The target is a DUF4429 domain-containing protein from Streptomyces.

Target sequence: MVTAVSPAGGEVHFDGQLITIRRTGRMARSIFGNTQLIIPIGMISSLEWREATRWHAGHLRFVTAGSLPVAVNRDRHAILFGKQQQPDFEHLRSQVQKALSQ

Starting nanobody, numbered sequentially along the chain: QVKLEESGGGSVQAGGSLRLSCAASGHTYSKYLMGWFRQVPGKEREGVARINVDTGKTWYADSVRDRFTISQDNAKNTVYLQMNSLKLEDTAIYYCTLIYANNDDVGLLDIVWGQGTQVTVSS

Computed backbone of the complex, before any changes:
């Protein structure tokens, strides 16, 4: 069980099979809606990663087959994070990559 | 409209066994995973066991691995959870779930929840 929280991007939970994304800020809910997004790892073709800097947010994007191209800040399968949250998202990424290789 | 019909549950002493059943009815565009979450009051729901209804591949939470077995009857749209060697910490409300695709929203999965079944394990 792994959890990563981004105050601006939302909460991500991973239980070894399901990734659950909850959008919790007022702005994030206005962009993505109130519903919980569920991504089973069997639907993921790859992970897209960008490190955070003091100038730019990082992101973790769960790429699924048949995904339409969208900007990362409007992608319901992506989470933006700041430098302070990056270690938690690095850990989440590593656990999801481990599950994908199995 | 998809419906989940749950049965089983109840009270049992620690070390005992219970079997839960869940039948799905109604129309879906495609089914993906069936299984159970459980919830202790005041805590978040947690996944227990799931089966991919097309491939038969299973998943279990670490806390129940080797004690619980999920299976399906492919003719009846029904899944079963055999719970053996029950412990006090297995006491919870067990919710059958179906995770399925809705073709109206590309790449978006929905989850349907059963009504919940109390499981109580006593010493």
């Amino acid at each position: 069980m792994v959890t990563a929280v981004s105050p601006a991007g939302g909460e991500v939970h991973f239980d070894g099979q399901l990734i659950t994304i909850r959008r919790t800020g007022r702005m994030a809910r206005s962009i993505f809606g109130n519903t919980q997004l569920i991504i089973p790892i069997g639907m993921i073709s790859s992970l897209e990663w960008r490190e955070a800097t003091r100038w730019h947010a990082g992101h973790l994007r769960f790429v699924t087959a048949g995904s339409l191209p969208v900007a990362v800040n409007r992608d319901r399968h992506a989470i933006l994070f700041g430098k302070q949250q990056q270690p938690d998202f690095e850990h989440l990424r590593s656990q999801v990559q481990k599950a994908l290789s199995q | 409209q998809v419906k989940l019909e749950e049965s089983g549950g109840g009270s049992v002493q620690a070390g005992g066994s219970l079997r839960l059943s869940c039948a799905a009815s109604g129309h879906t565009y495609s089914k993906y995973l069936m299984g159970w979450f459980r919830q202790v009051p005041g805590k978040e729901r947690e996944g227990v066991a799931r089966i991919n209804v097309d491939t038969g591949k299973t998943w279990y939470a670490d806390s129940v691995r080797d004690r619980f077995t999920i299976s399906q009857d492919n003719a009846k749209n029904t899944v079963y959870l055999q719970m053996n060697s029950l412990k006090l910490e297995d006491t919870a409300i067990y919710y059958c779930t179906l995770i399925y695709a809705n073709n109206d929203d590309v790449g978006l999965l929905d989850i349907v929840w059963g009504q919940g079944t109390q499981v109580t394990v006593s010493s």

All structures and binding effects described here are computed, not measured.

## Step 1: CDR2 and position 99

The first substitutions are R50N+W59H+I99F. The binder's R50 forms a salt bridge with target D15 and a hydrogen bond to Q17, W59 rests against both, and I99 meets target L18. Taken together, the changes appear to disfavor binding strongly. No reliable pose emerges, plausibly because asparagine lacks arginine's charge and reach.

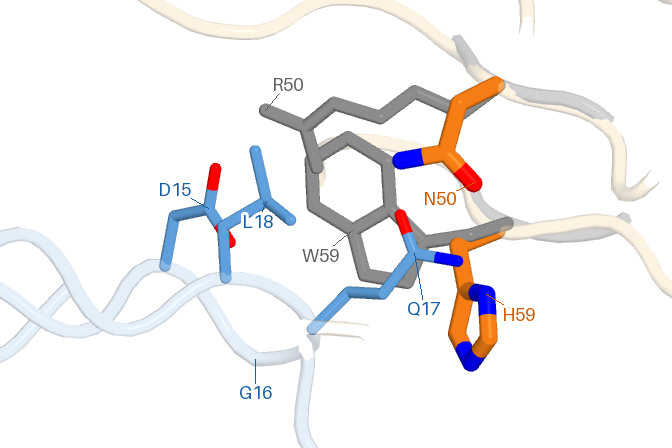
R50N+W59H on the earlier pose near target D15, Q17 and L18, with old side chains gray, new ones orange and target residues blue. Dashes in these pictures mark polar contacts in a single prediction; the text follows the consensus of the predictions, so the two can differ.

## Step 2: CDR1 and CDR3

In Y32L+I99T+D105Y+L109M, binder Y32 and L109 start against target P40 and M43, I99 touches L18, and D105 pairs with target R76. Predicted engagement of the target wanes sharply. The variant cannot be placed with confidence; losing a salt bridge while disturbing several nonpolar contacts may be too much.

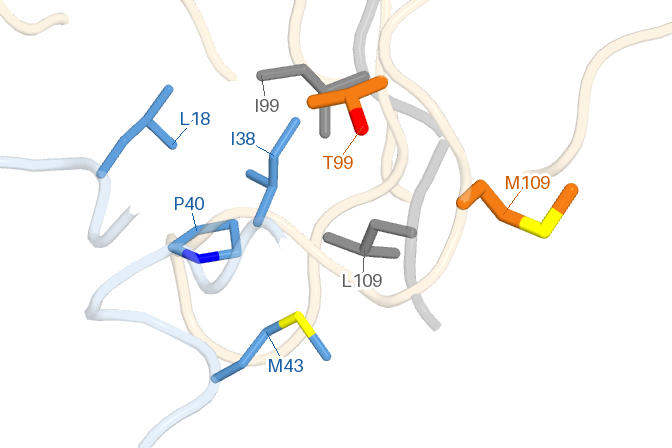
L109M+I99T on the earlier pose, with target L18, I38, P40 and M43.

## Step 3: Three CDR3 positions

I99Y+V106P+L109V alters I99, against target L18; V106, which has no lasting contact; and L109, against target P40 and M43. In terms of predicted binding, this is an improvement over the starting design, and all three substitutions are carried forward.

Y99 spans target L18 and I38, P106 meets G66, and V109 lies against I38 and P40, forming a backbone hydrogen bond with I38. The binder's W59 and D105 gain hydrogen bonds to the target's D15 backbone and H77, respectively, although L33 leaves P40. The larger ring and backbone pairing probably seat CDR3 better on the target's nonpolar strands.

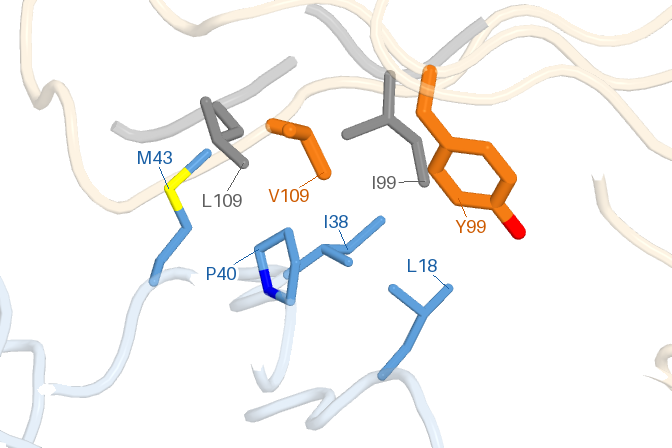
L109V+I99Y with target L18, I38, P40 and M43.

## Step 4: Aliphatic side chains

L33V+L108R+I111Y replaces L33, which only grazes target Q17 and L18; L108, against target L37 and I39; and I111, against I38. The model suggests that the set leaves affinity much lower than before. No dependable pose results. Arginine may be ill suited to a nonpolar site near the target's own R76.

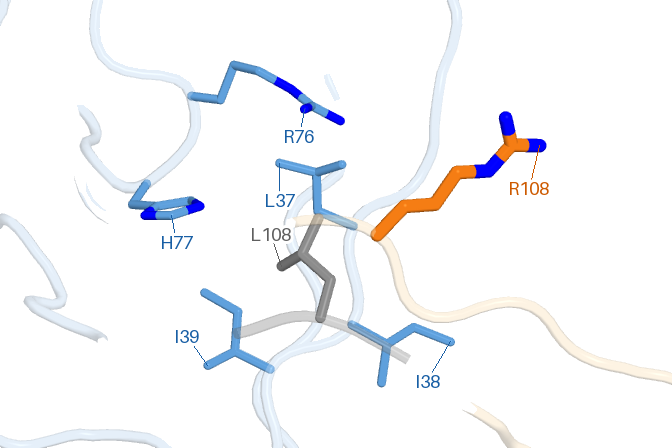
L108R on the earlier pose, with target L37, I38, I39, R76 and H77.

## Step 5: Positions 32, 105 and 107

Before Y32N+D105F+G107A, binder Y32 contacts target P40 and M43, D105 holds R76 and H77, and G107 skims the surface around I39, M43 and T64. The change greatly hurts predicted binding. The pose becomes uncertain, perhaps because phenylalanine cannot replace a carboxylate's polar bonds and asparagine offers little nonpolar surface.

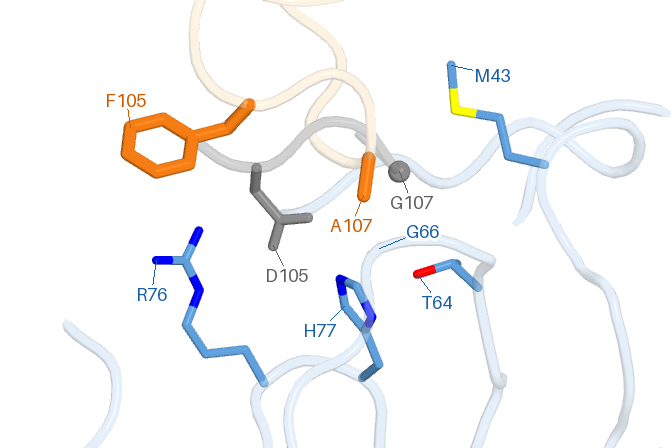
G107A+D105F with target M43, T64, G66, R76 and H77.

## Step 6: The far end of CDR3

D105Y+V109L+I111D changes the partner of target R76 and H77, along with V109 and I111, which both touch target I38. The combination appears to disfavor binding heavily in the calculation. No trustworthy pose is found. Removing a charge from beside arginine and placing one beside isoleucine are both likely to be costly.

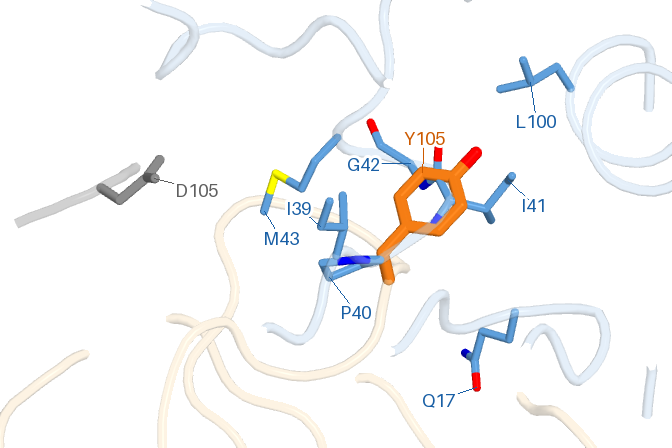
D105Y on the earlier pose, with target residues including I39, P40, I41 and M43.

## Step 7: More polar side chains

Y32R+Y99K+G107S replaces the rings lying on target P40 and M43 (Y32) and on L18 and I38 (Y99), plus the lightly touching G107. Modelled engagement falls steeply. The complex has no well-defined arrangement, consistent with charged groups being poor partners for these nonpolar patches.

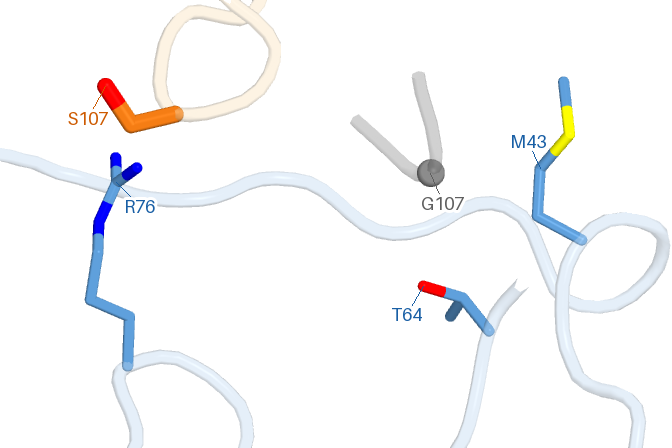
G107S on the earlier pose, with target M43, T64 and R76.

## Step 8: The 106–109 segment

In P106A+G107F+V109L, binder P106 starts against target G66, G107 makes only glancing contact, and V109 pairs with the I38 backbone. For predicted binding, this is a long way back from the best design so far. No convincing pose remains. Rigid proline followed by flexible glycine may set a loop shape that the replacements disturb.

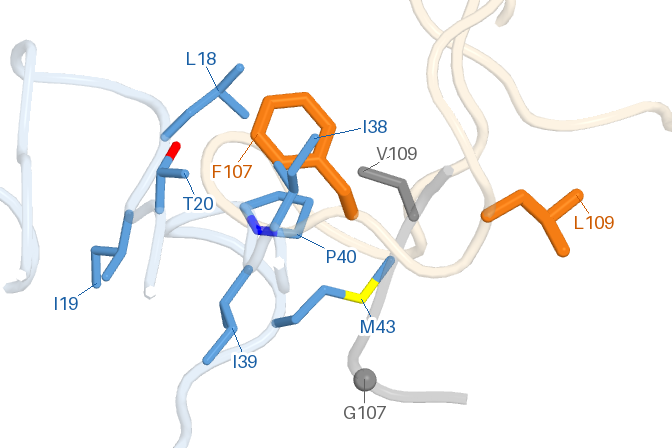
G107F+V109L on the earlier pose, with target residues including L18, I38, P40 and M43.

## Step 9: Four CDR3 positions

Y99I+L108A+V109L+D110S alters Y99, on target L18 and I38; L108, on L37 and I39; V109, on I38 and P40; and D110, which has no steady partner. The model suggests that affinity ends up lower than before.

The binder shifts. I99 keeps only target L18, A108 makes little contact, and L109 meets P40 and M43 without the backbone bond to I38. W59 and D105 lose the hydrogen bonds gained in step 3, though G107 finds one to target H77. The tyrosine may have helped hold the previous pose.

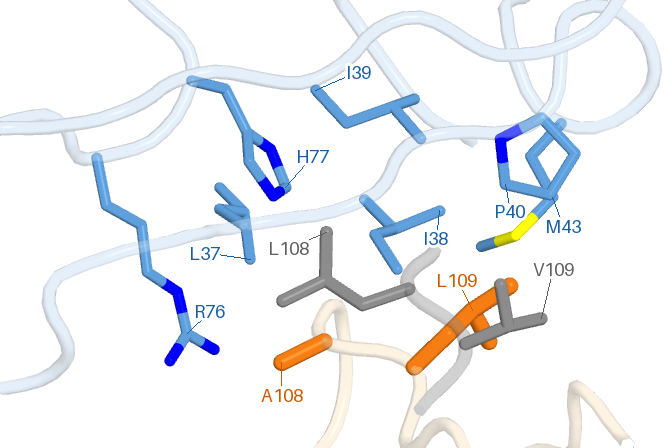
V109L+L108A with target L37, I38, I39, P40 and M43.

## Step 10: Positions 52, 103, 108 and 109

N52R+N103E+L108A+V109L combines two binder positions lacking steady contacts with L108, on target L37 and I39, and V109, on I38 and P40. The change helps predicted binding, and all four substitutions are kept.

L109 retains the backbone bond and also reaches target M43, while A108 still touches L37. R52 only brushes Q17, E103 has no partner, and binder E44 gains a salt bridge with target R22. Step 9 shares L108A+V109L, so context matters: retaining Y99 may be the difference, though no variant isolates it.

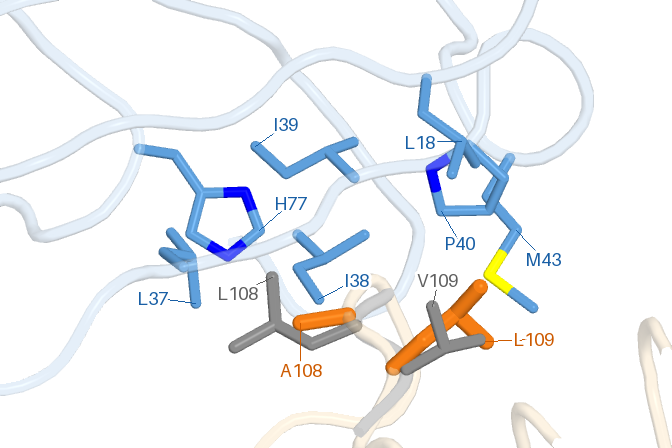
V109L+L108A with target residues including L37, I38, P40 and M43.

## Step 11: Around the polar contacts

L33N+W59H+D105E affects L33, on target Q17; W59, which covers D15 and Q17 and bonds to the D15 backbone; and D105, paired with R76 and H77. Together, these appear to disfavor binding markedly, and the model settles on no pose. Glutamate preserves the charge, so its extra length or the accompanying substitutions may be responsible.

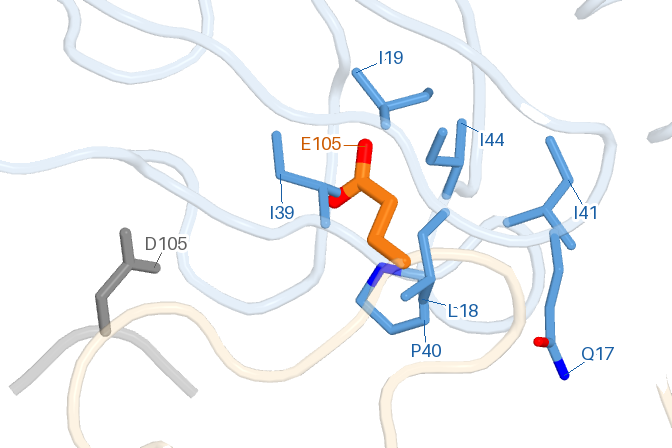
D105E on the earlier pose, with target residues including Q17, L18, I39 and P40.

## Step 12: Positions 31, 100 and 101

K31T+Y100R+A101W changes three binder residues with no steady hold on the target. Predicted engagement intensifies, and this becomes the best design so far.

Only W101 makes contact, laying its broad ring on target P40 and M43. Binder P106 adds contact with A65 and a backbone hydrogen bond with G66, and L33 reaches L18, while Y32 releases M43 and A108 releases L37. Better coverage of the nonpolar patch is a likely explanation, although the tryptophan is not tested alone.

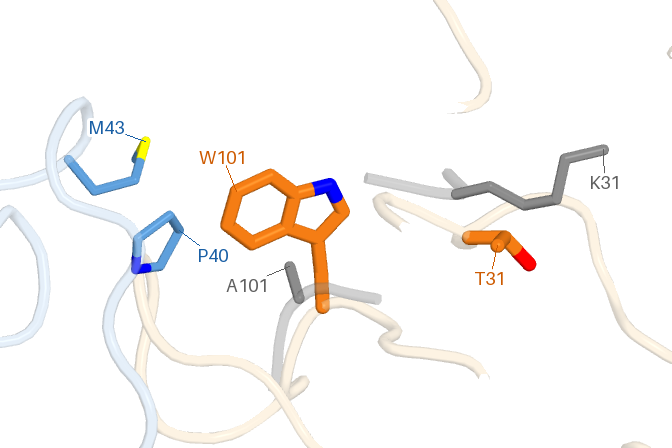
A101W+K31T with target P40 and M43.

## Step 13: One position in each CDR

L33W+R50V+P106G replaces L33, against target Q17 and L18; R50, the partner of D15; and P106, against A65 and G66. In predicted binding, it falls far behind the best design so far. No credible pose is obtained. Valine cannot form the salt bridge, and glycine probably loosens CDR3.

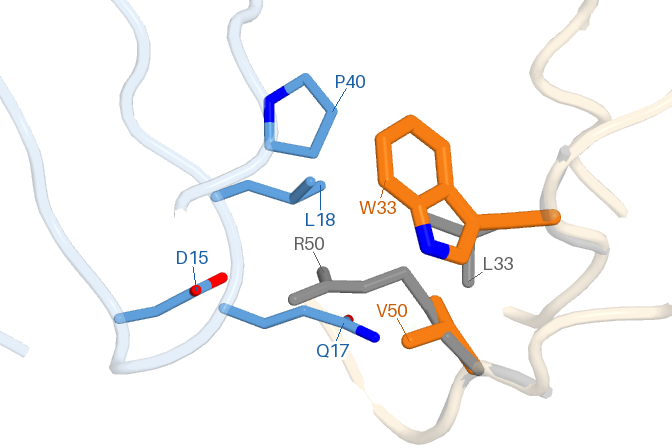
R50V+L33W on the earlier pose, with target D15, Q17, L18 and P40.

## Step 14: Smaller CDR3 residues

Y99V+D105G+P106A+L109V trims the binder's contacts with target L18 and I38 (Y99), R76 and H77 (D105), A65 and G66 (P106), and I38 and P40 (L109). The model puts affinity far lower than before.

The pose moves, and the salt bridge to R76 and both backbone bonds disappear. V99 and G105 only graze the target, A106 has no steady contact, and V109 rests on P40 and M43. Since valine at 109 is accommodated in step 3, the other losses probably matter more.

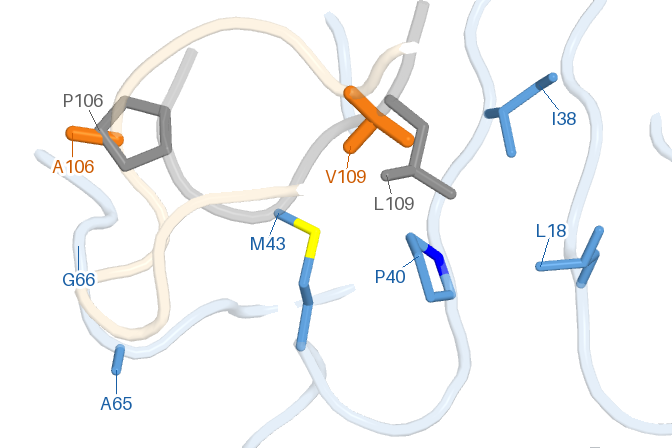
L109V+P106A with target I38, P40, M43, A65 and G66.

## Step 15: Charges and a proline

L33Q+R52D+Y99R+G107P alters L33 and Y99, which share target L18, and R52 and G107, which lie lightly near Q17 and I39, respectively. The change severely hurts predicted binding. The binder's placement is unresolved; polar groups around L18 and a constrained backbone at 107 could both contribute.

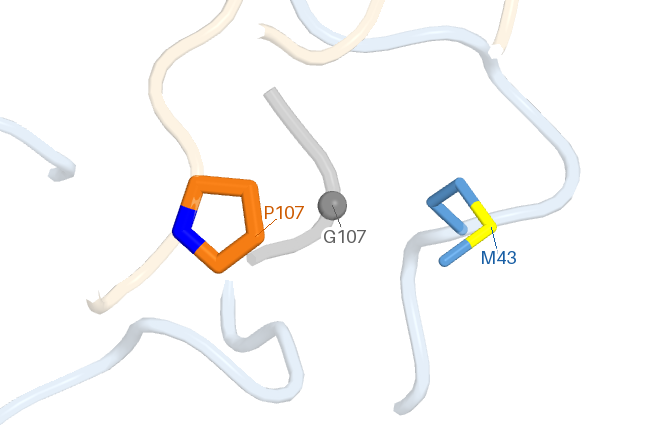
G107P on the earlier pose, with target M43.

## Step 16: Facing target D15 and Q17

L33Q+R50K+W59F changes three binder residues that contact target Q17, with R50 and W59 also bonding to D15. As a group, they appear to disfavor binding strongly.

K50 keeps the salt bridge but loses the Q17 hydrogen bond and L18 contact. F59 touches only Q17, having no ring NH to offer the D15 backbone, and Q33 makes scant contact. Charge and aromaticity alone seem insufficient here.

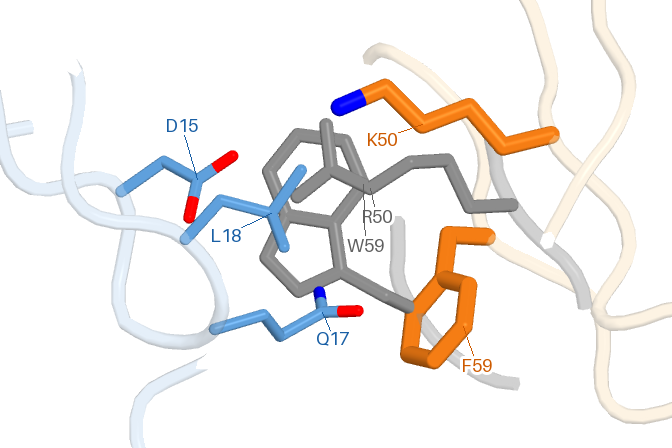
R50K+W59F with target D15, Q17 and L18.

## Step 17: Nonpolar replacements

L33F+Y99M+G107F replaces L33, on target Q17 and L18; Y99, on L18 and I38; and the glancing G107. Computed engagement drops sharply.

F33 keeps both contacts, and F107 spreads across target M43, T64, A65 and G66. However, M99 misses I38, P106 loses A65 and its bond to G66, and W59 loses its bond to D15. The ring at 107 may gain its contacts by displacing the neighboring backbone.

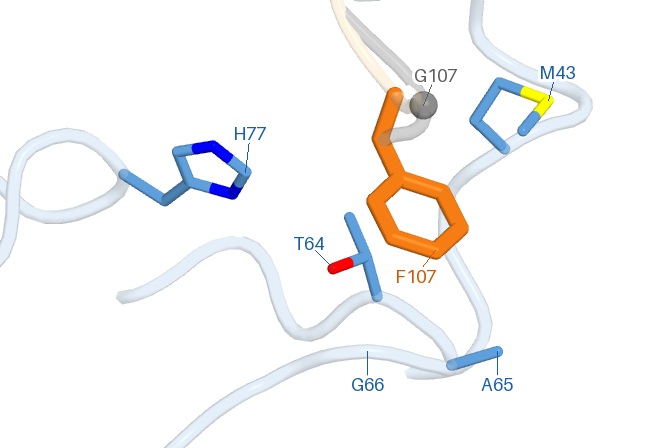
G107F with target M43, T64, A65, G66 and H77.

## Step 18: Around target L18

Y32L+L33I+R50Y+Y99S alters Y32, on target P40, and three binder residues touching L18, including the D15 partner R50. Predicted binding is a large retreat from the best design so far. No secure pose appears, plausibly because tyrosine lacks the positive charge and serine is too small to span L18 and I38.

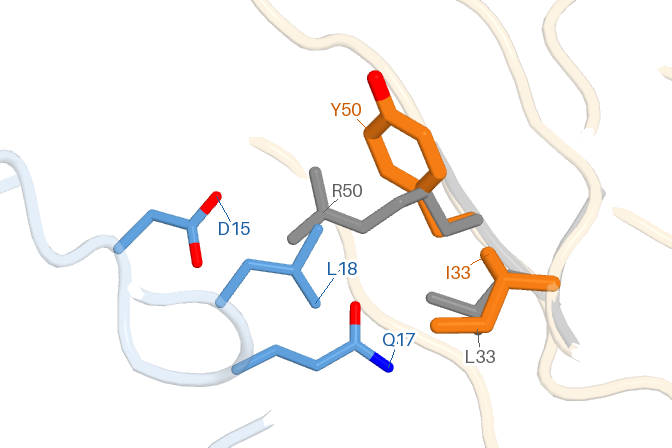
R50Y+L33I on the earlier pose, with target D15, Q17 and L18.

## What the predictions favor

The best design overall comes from step 12 and is predicted to bind far better than the start, with a confidently modelled interface. It carries K31T+N52R+I99Y+Y100R+A101W+N103E+V106P+L108A, with position 109 back to leucine.

Its sequence: QVKLEESGGGSVQAGGSLRLSCAASGHTYSTYLMGWFRQVPGKEREGVARIRVDTGKTWYADSVRDRFTISQDNAKNTVYLQMNSLKLEDTAIYYCTLYRWNEDDPGALDIVWGQGTQVTVSS

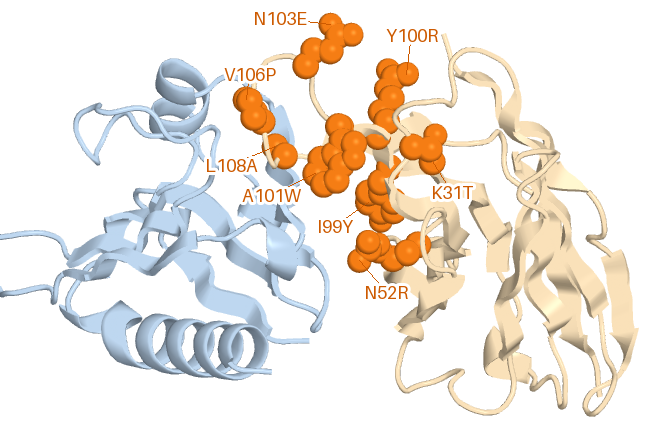
The final complex, with the target pale blue, the binder pale orange and side chains that differ from the start as orange spheres.

The predictions favor a nonpolar center flanked by specific polar contacts. In the center, binder Y99 spans target L18 and I38, W101 covers P40 and M43, and Y32, L33 and I111 add packing. Leucine or valine at 109 allows backbone pairing with target I38, while P106 pairs with G66.

On one flank, binder R50 and W59 supply charge and hydrogen-bond donors to target D15 and Q17. On the other, the short carboxylate of D105 meets target R76 and H77.

Because substitutions always come in groups, these preferences are inferences. The predictions argue against placing charges on the nonpolar center, shrinking Y99, replacing P106 or G107, and exchanging R50, W59 or D105, even for similar residues.